The target was the ubiquitin-like modifier HUB1 from Saccharomycetales.

Target sequence: MIEVLVNDRLGKKIRVKCLEDDTVGDFKKVLSVQLGMQPSKIVLQKGGSVLKDHITLYDYEVHDNTNLELYYS

Starting nanobody, numbered sequentially rather than by an antibody scheme: EVQLVESGGGVVQPGGSLRLSCAASGFTLSDYYLYWYRQAAGIERELIAAILLGGLTGYVDSVKGRFTISRDNSENTMYLQMNSLRAEDTGLYYCATHNISRRGDRETYWGQGTLVTVSS

All structures and binding effects described here were predicted by computation, not measured at the bench.

## Step 1: Position 98

The first substitution was H to L at position 98 in the binder's CDR3, where histidine lay against target D26 and hydrogen-bonded to it. The variant was predicted to be a stronger binder than the starting nanobody and became the working design. Leucine gave up the hydrogen bond but still rested on D26, suggesting that filling this space mattered more than the polar interaction.

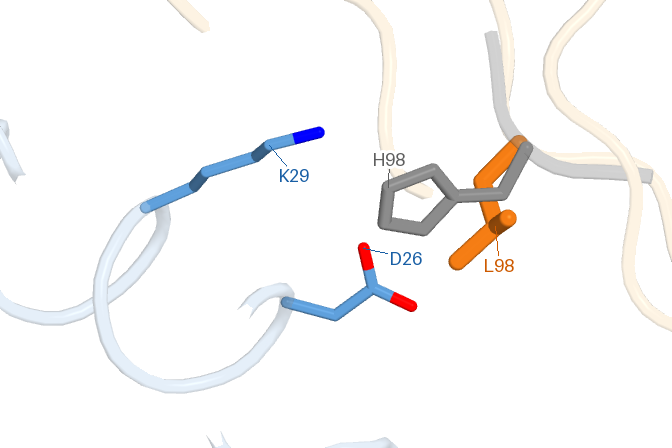
H to L at position 98 near target D26 and K29, with the old side chain gray, the new one orange and target residues blue. Here and below, any dashes link polar atoms that lie close in one sampled model; a bond that most other predictions lack is treated as absent in the text.

## Step 2: Position 35

Y to D at position 35 replaced a CDR1 tyrosine that leaned on target K29. One would expect this variant to bind far more weakly than the working design, and it was dropped. Aspartate made no lasting contact, and binder L56 and Y59 lost their hold on target Q34 and V33, although binder R106 gained a salt bridge to target D26. A complementary charge apparently could not replace a ring lying along the lysine.

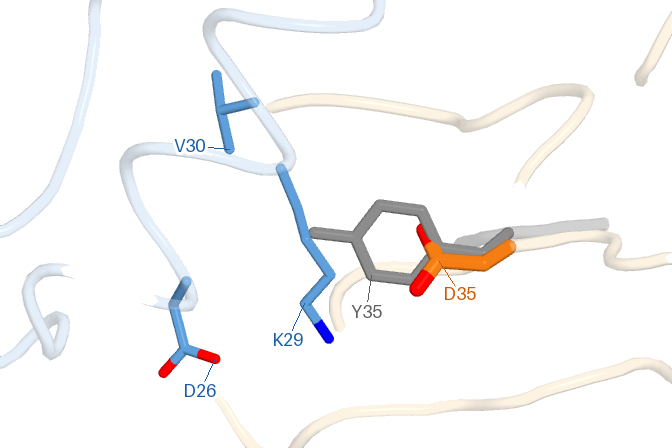
Y to D at position 35, with target D26, K29 and V30.

## Step 3: Position 106

R to N at position 106 changed a CDR3 arginine that touched target D21, hydrogen-bonded to its backbone and formed a salt bridge with target D22. The predicted consequence for binding was a loss, so arginine stayed. Asparagine only grazed target D21, D22, T23 and D26, and was probably too short to settle against this acidic patch.

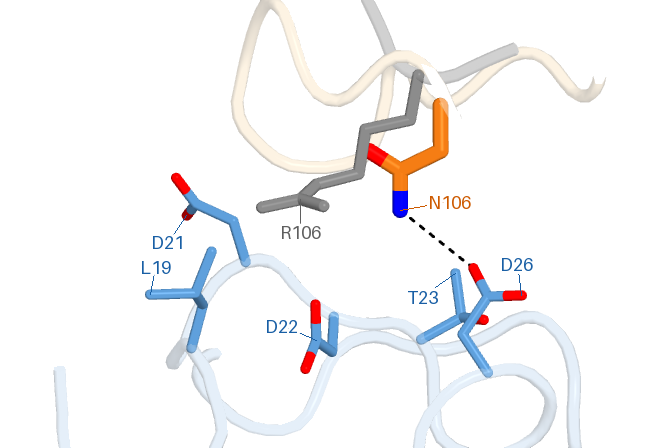
R to N at position 106, with target L19, D21, D22, T23 and D26.

## Step 4: Position 58

Next came G to D at position 58, a CDR2 glycine that just brushed target V33. Introducing it brought a steep decline in predicted binding, and it was set aside. The variant could not be placed reliably on the target, so there were no contacts to explain the result.

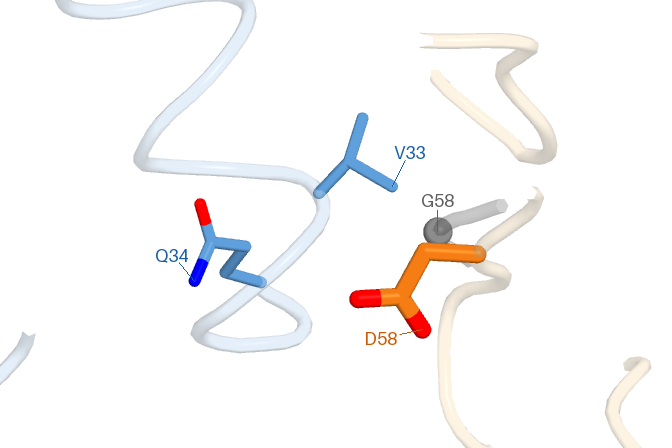
G to D at position 58, with target V33 and Q34.

## Step 5: Position 58 again

G to T at position 58 put an uncharged side chain at the same spot beside target V33. This variant was modelled as a far weaker binder than the working design, and glycine remained. Threonine touched target V33 and Q34 and hydrogen-bonded to the V33 backbone, but binder Y35, L47 and L52 lost contact with target K29, P39 and V33, respectively. Added bulk here, whether threonine or aspartate, may have kept the surrounding surface from seating.

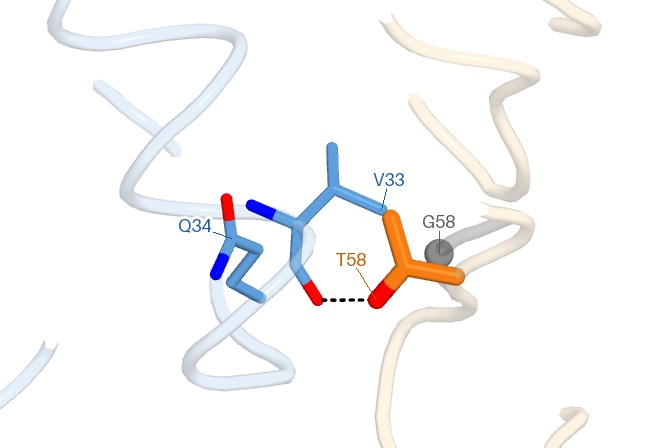
G to T at position 58, with target V33 and Q34.

## Step 6: Position 59

Y to W at position 59 enlarged a CDR2 residue whose backbone hydrogen-bonded to that of target V33. One would expect the variant to bind about as tightly as the working design, which kept its tyrosine. Tryptophan preserved the same bond, presumably because a main-chain interaction could tolerate either ring.

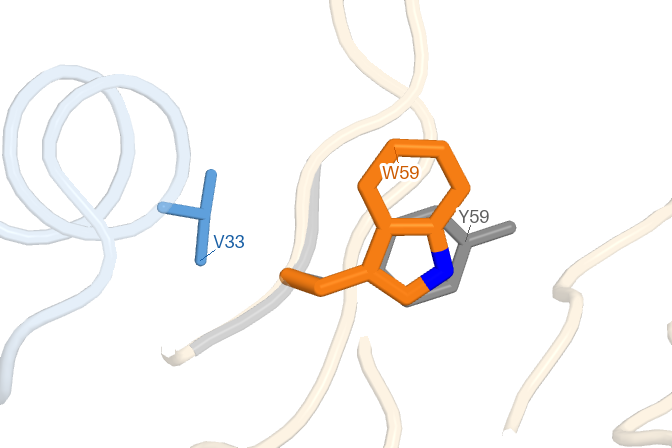
Y to W at position 59, with target V33.

## Step 7: Position 53

L to Q at position 53 altered a CDR2 leucine nestled among target M1, K17, C18 and L19. The computed effect on complex formation was a large loss, and leucine was retained. Glutamine held on to M1 alone, and a new salt bridge from binder R106 to target D26 did not compensate. A polar amide was probably a poor match for the largely nonpolar surface those four residues offered.

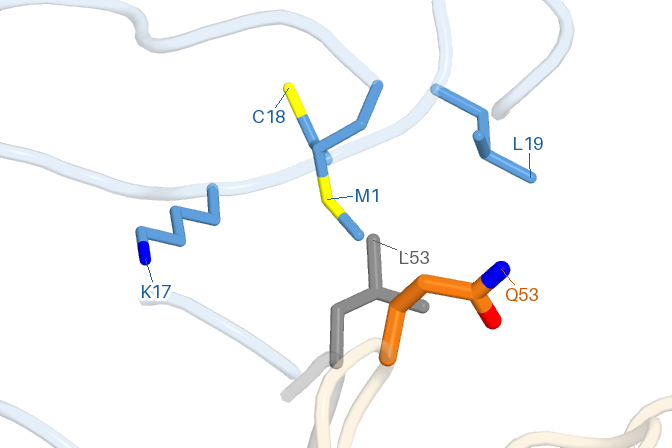
L to Q at position 53, with target M1, K17, C18 and L19.

## Step 8: Positions 35 and 59

This step combined Y to H at position 35, which lay on target K29, with Y to N at position 59, the backbone partner of target V33. Together they brought a sharp decline in predicted binding, and neither was kept. Histidine still reached K29, but asparagine lost the backbone bond and merely skimmed target V33 and G36, while binder V60 parted from target M37. The damage could not be assigned to either substitution alone.

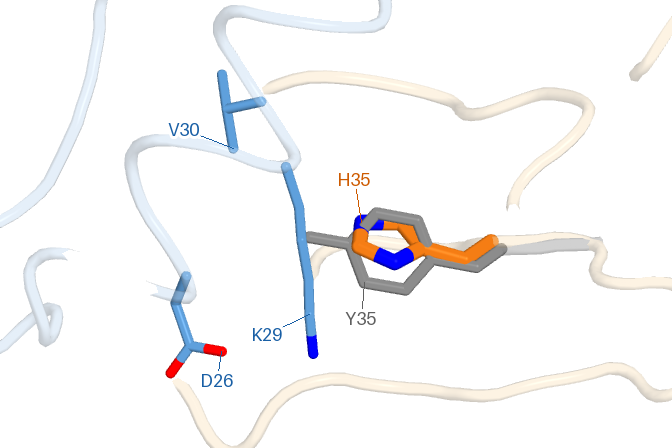
Y to H at position 35, with target D26, K29 and V30.

## Step 9: Positions 54 and 57

G to E at position 54 and T to I at position 57 changed two CDR2 residues that had no stable contact with the target. The variant was predicted to be a stronger binder, and both substitutions entered the working design. Glutamate lay against target M1 and K17 and formed a salt bridge with the lysine, whereas isoleucine still made no lasting contact. The new charge pair was the likeliest explanation, though neither substitution was tried alone.

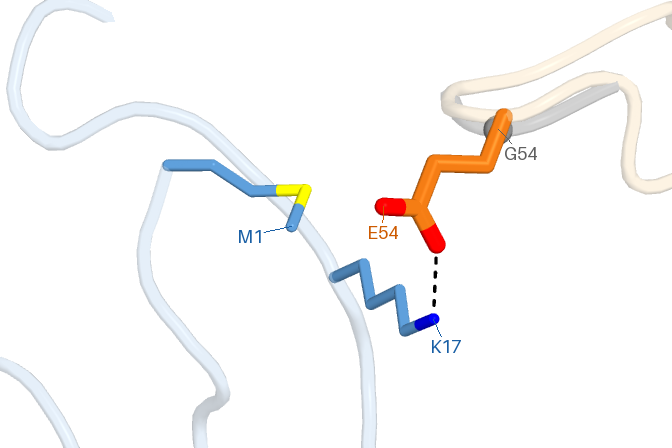
G to E at position 54, with target M1 and K17.

## Step 10: Position 52

L to D at position 52 replaced a CDR2 leucine that covered V30, V33 and Q34 on the target's helix. One would expect this variant to bind much more weakly than the new working design, and it was discarded. Aspartate scarcely reached V30 and Q34, and neighboring binder L53 lost target C18. Burying a carboxylate against valines is costly, which probably accounted for the result.

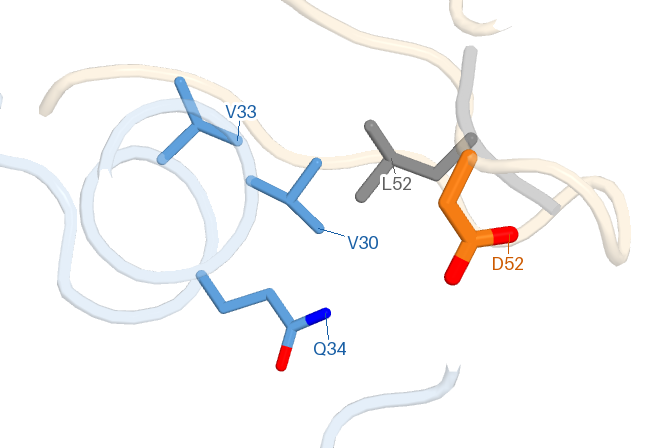
L to D at position 52, with target V30, V33 and Q34.

## Step 11: Position 35 again

Y to N at position 35 exchanged the ring on target K29 for a small neutral amide. The modelled consequence was a large loss of binding, so tyrosine stayed. Like aspartate earlier, asparagine found no steady partner, which pointed to the missing ring, more than to charge, as the problem in both cases.

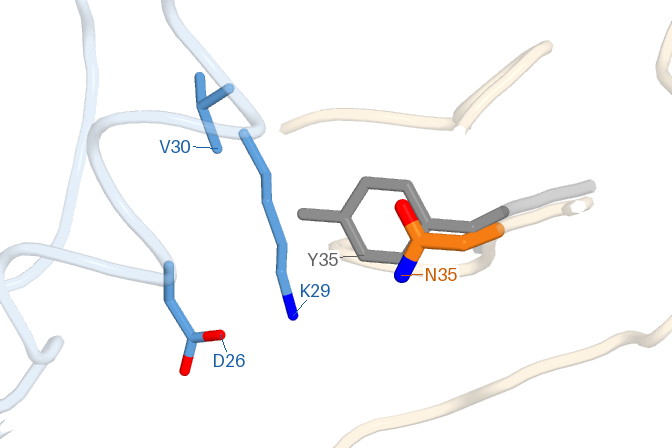
Y to N at position 35, with target D26, K29 and V30.

## Step 12: Position 53 again

L to V at position 53 shortened the side chain that spanned target M1, K17, C18 and L19. Introducing it gave a decline in predicted binding, and it was not adopted. Valine kept three of those contacts but missed C18. The penalty was milder than glutamine's had been, suggesting that the site needed both nonpolar character and the reach of leucine.

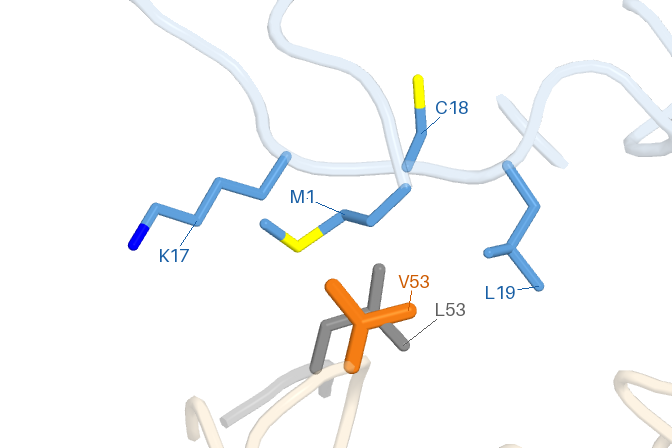
L to V at position 53, with target M1, K17, C18 and L19.

## Step 13: Position 106 again

R to L at position 106 removed the arginine that bonded to the backbone of target D21 and paired with target D22. The variant was computed to be about as effective a binder as the working design, which kept arginine. Leucine rested on D21, and binder Y32 replaced binder I100 against target L19. The salt bridge thus seemed dispensable, provided the side chain made solid contact with D21, as asparagine had not.

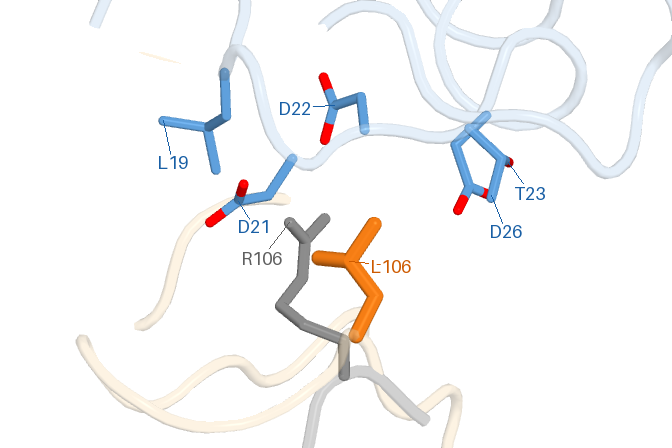
R to L at position 106, with target L19, D21, D22, T23 and D26.

## Step 14: Positions 35 and 56

Y to D at position 35 was paired with L to N at position 56 in CDR2, where the old residues touched target K29 and Q34, respectively. One would expect the pair to bind more weakly than the working design, and both were dropped. Neither new residue held a contact, and binder L98 and I100 left target D26 and L19, which binder R106 and Y32 picked up. Lost packing was the probable cause, but the contacts did not explain why the penalty was smaller than in step 2.

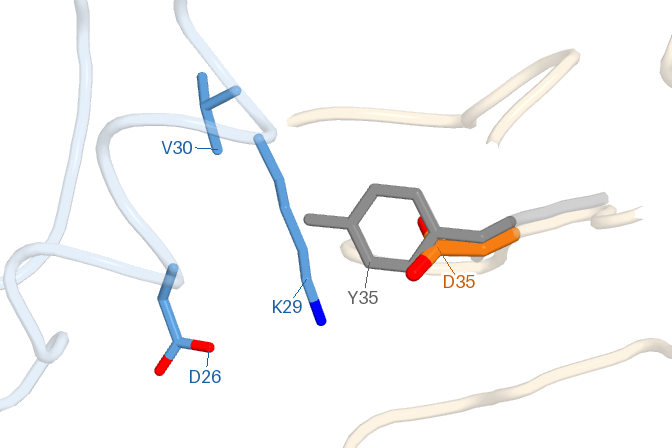
Y to D at position 35, with target D26, K29 and V30.

## Step 15: Position 98 again

L to A at position 98 trimmed the leucine resting on target D26. The predicted result for complex formation was a loss, and leucine remained. Alanine hardly reached D26, which gained a salt bridge with binder R106. As in step 1, the position appeared to reward nonpolar bulk.

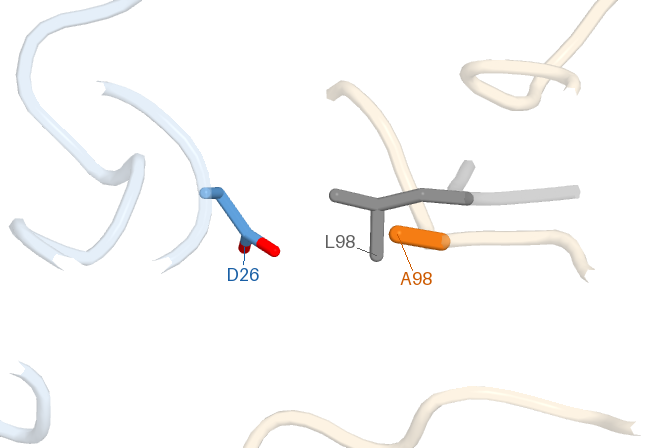
L to A at position 98, with target D26.

## Step 16: Positions 35 and 98

Y to A at position 35 and L to I at position 98 changed the residues lying on target K29 and D26. Introducing both produced a large decline in modelled binding, and the working design stood. Alanine made no stable contact, isoleucine touched K29 instead of D26, and binder Y33 no longer lay against target D22. Isoleucine apparently could not stand in for the missing ring, although its own effect was not isolated.

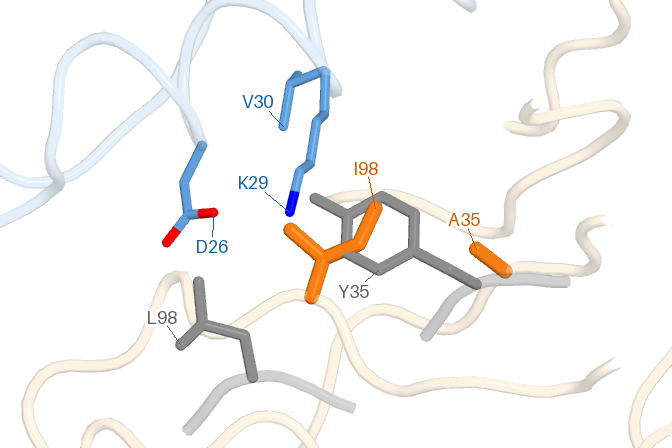
L to I at position 98 and Y to A at position 35, with target D26, K29 and V30.

## Step 17: Positions 54 and 98

E to V at position 54 replaced the glutamate that touched target M1 and paired with K17, while L to S at position 98 replaced the leucine on target D26. The variant was predicted to be a far weaker binder and was rejected. Valine only grazed M1 and serine only grazed D26, while binder Y33, L47 and L52 lost target V30, K29 and V33, respectively. Weakening two sites at once may have loosened the grip on the helix.

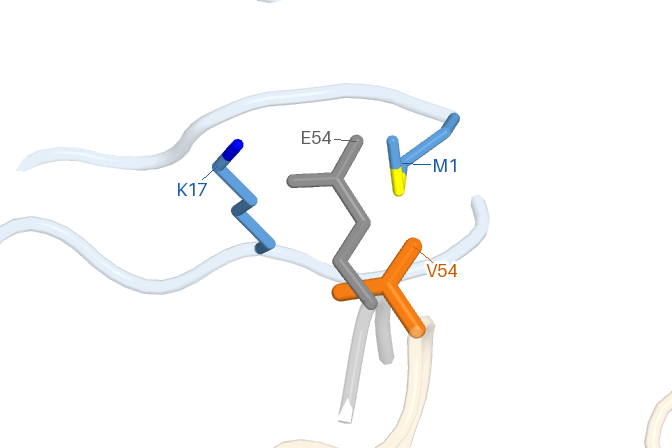
E to V at position 54, with target M1 and K17.

## Step 18: Positions 33 and 98

Y to N at position 33 came with L to N at position 98. The CDR1 tyrosine had lain against target D22 and V30 and hydrogen-bonded to D22, and the leucine had covered target D26. One would expect this variant to bind far more weakly, and neither substitution was carried forward. Binder N98 hydrogen-bonded to D26, but N33 only skimmed V30, binder L52 lost target Q34, and L53 lost target C18 and L19. One new hydrogen bond seemingly could not repay so much lost packing.

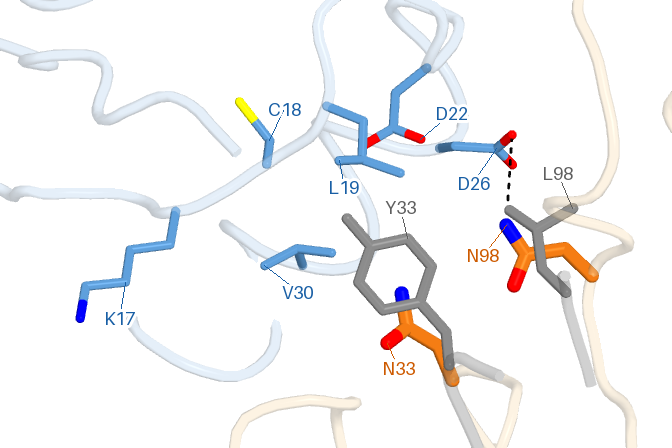
Y to N at position 33 and L to N at position 98, with target K17, C18, L19, D22, D26 and V30.

## The resulting design

The best design was the one from step 9, carrying H to L at position 98, G to E at position 54 and T to I at position 57. It was predicted to bind far better than the starting nanobody, and its interface was modelled with confidence.

Final sequence: EVQLVESGGGVVQPGGSLRLSCAASGFTLSDYYLYWYRQAAGIERELIAAILLEGLIGYVDSVKGRFTISRDNSENTMYLQMNSLRAEDTGLYYCATLNISRRGDRETYWGQGTLVTVSS

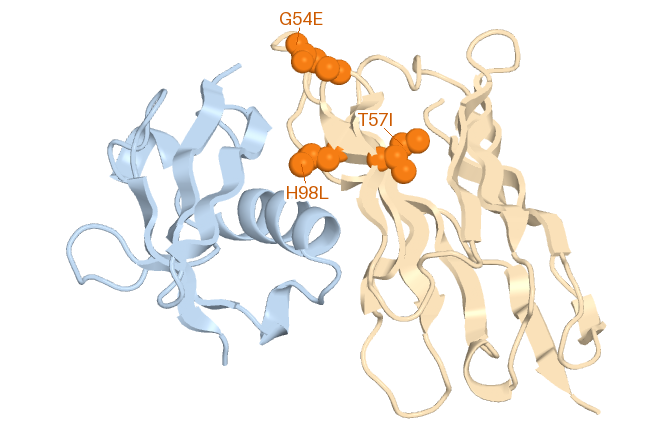
The whole final complex, with the target pale blue, the binder pale orange and the side chains that differ from the start as orange spheres.

The predictions favored a binder that covered HUB1's helix and the adjoining strand with well-fitted nonpolar and aromatic side chains. That meant tyrosine at 35 on target K29, leucine at 52 on target V30, V33 and Q34, leucine at 53 among target M1, K17, C18 and L19, and leucine at 98 on target D26. Binder Y33 and L56 added contacts but were changed only in pairs, while L47, A50, V60, D61 and I100 also touched the target but were never varied.

Beyond that core, the predictions favored glutamate at 54 facing target K17, with the caveat that it arrived together with isoleucine at 57. Position 106 accepted arginine or leucine against target D21, and position 59 accepted tyrosine or tryptophan with its backbone bond intact. The things to avoid were added bulk at glycine 58, asparagine at 106, and smaller or more polar replacements for the packing residues, even where they offered a hydrogen bond or a complementary charge.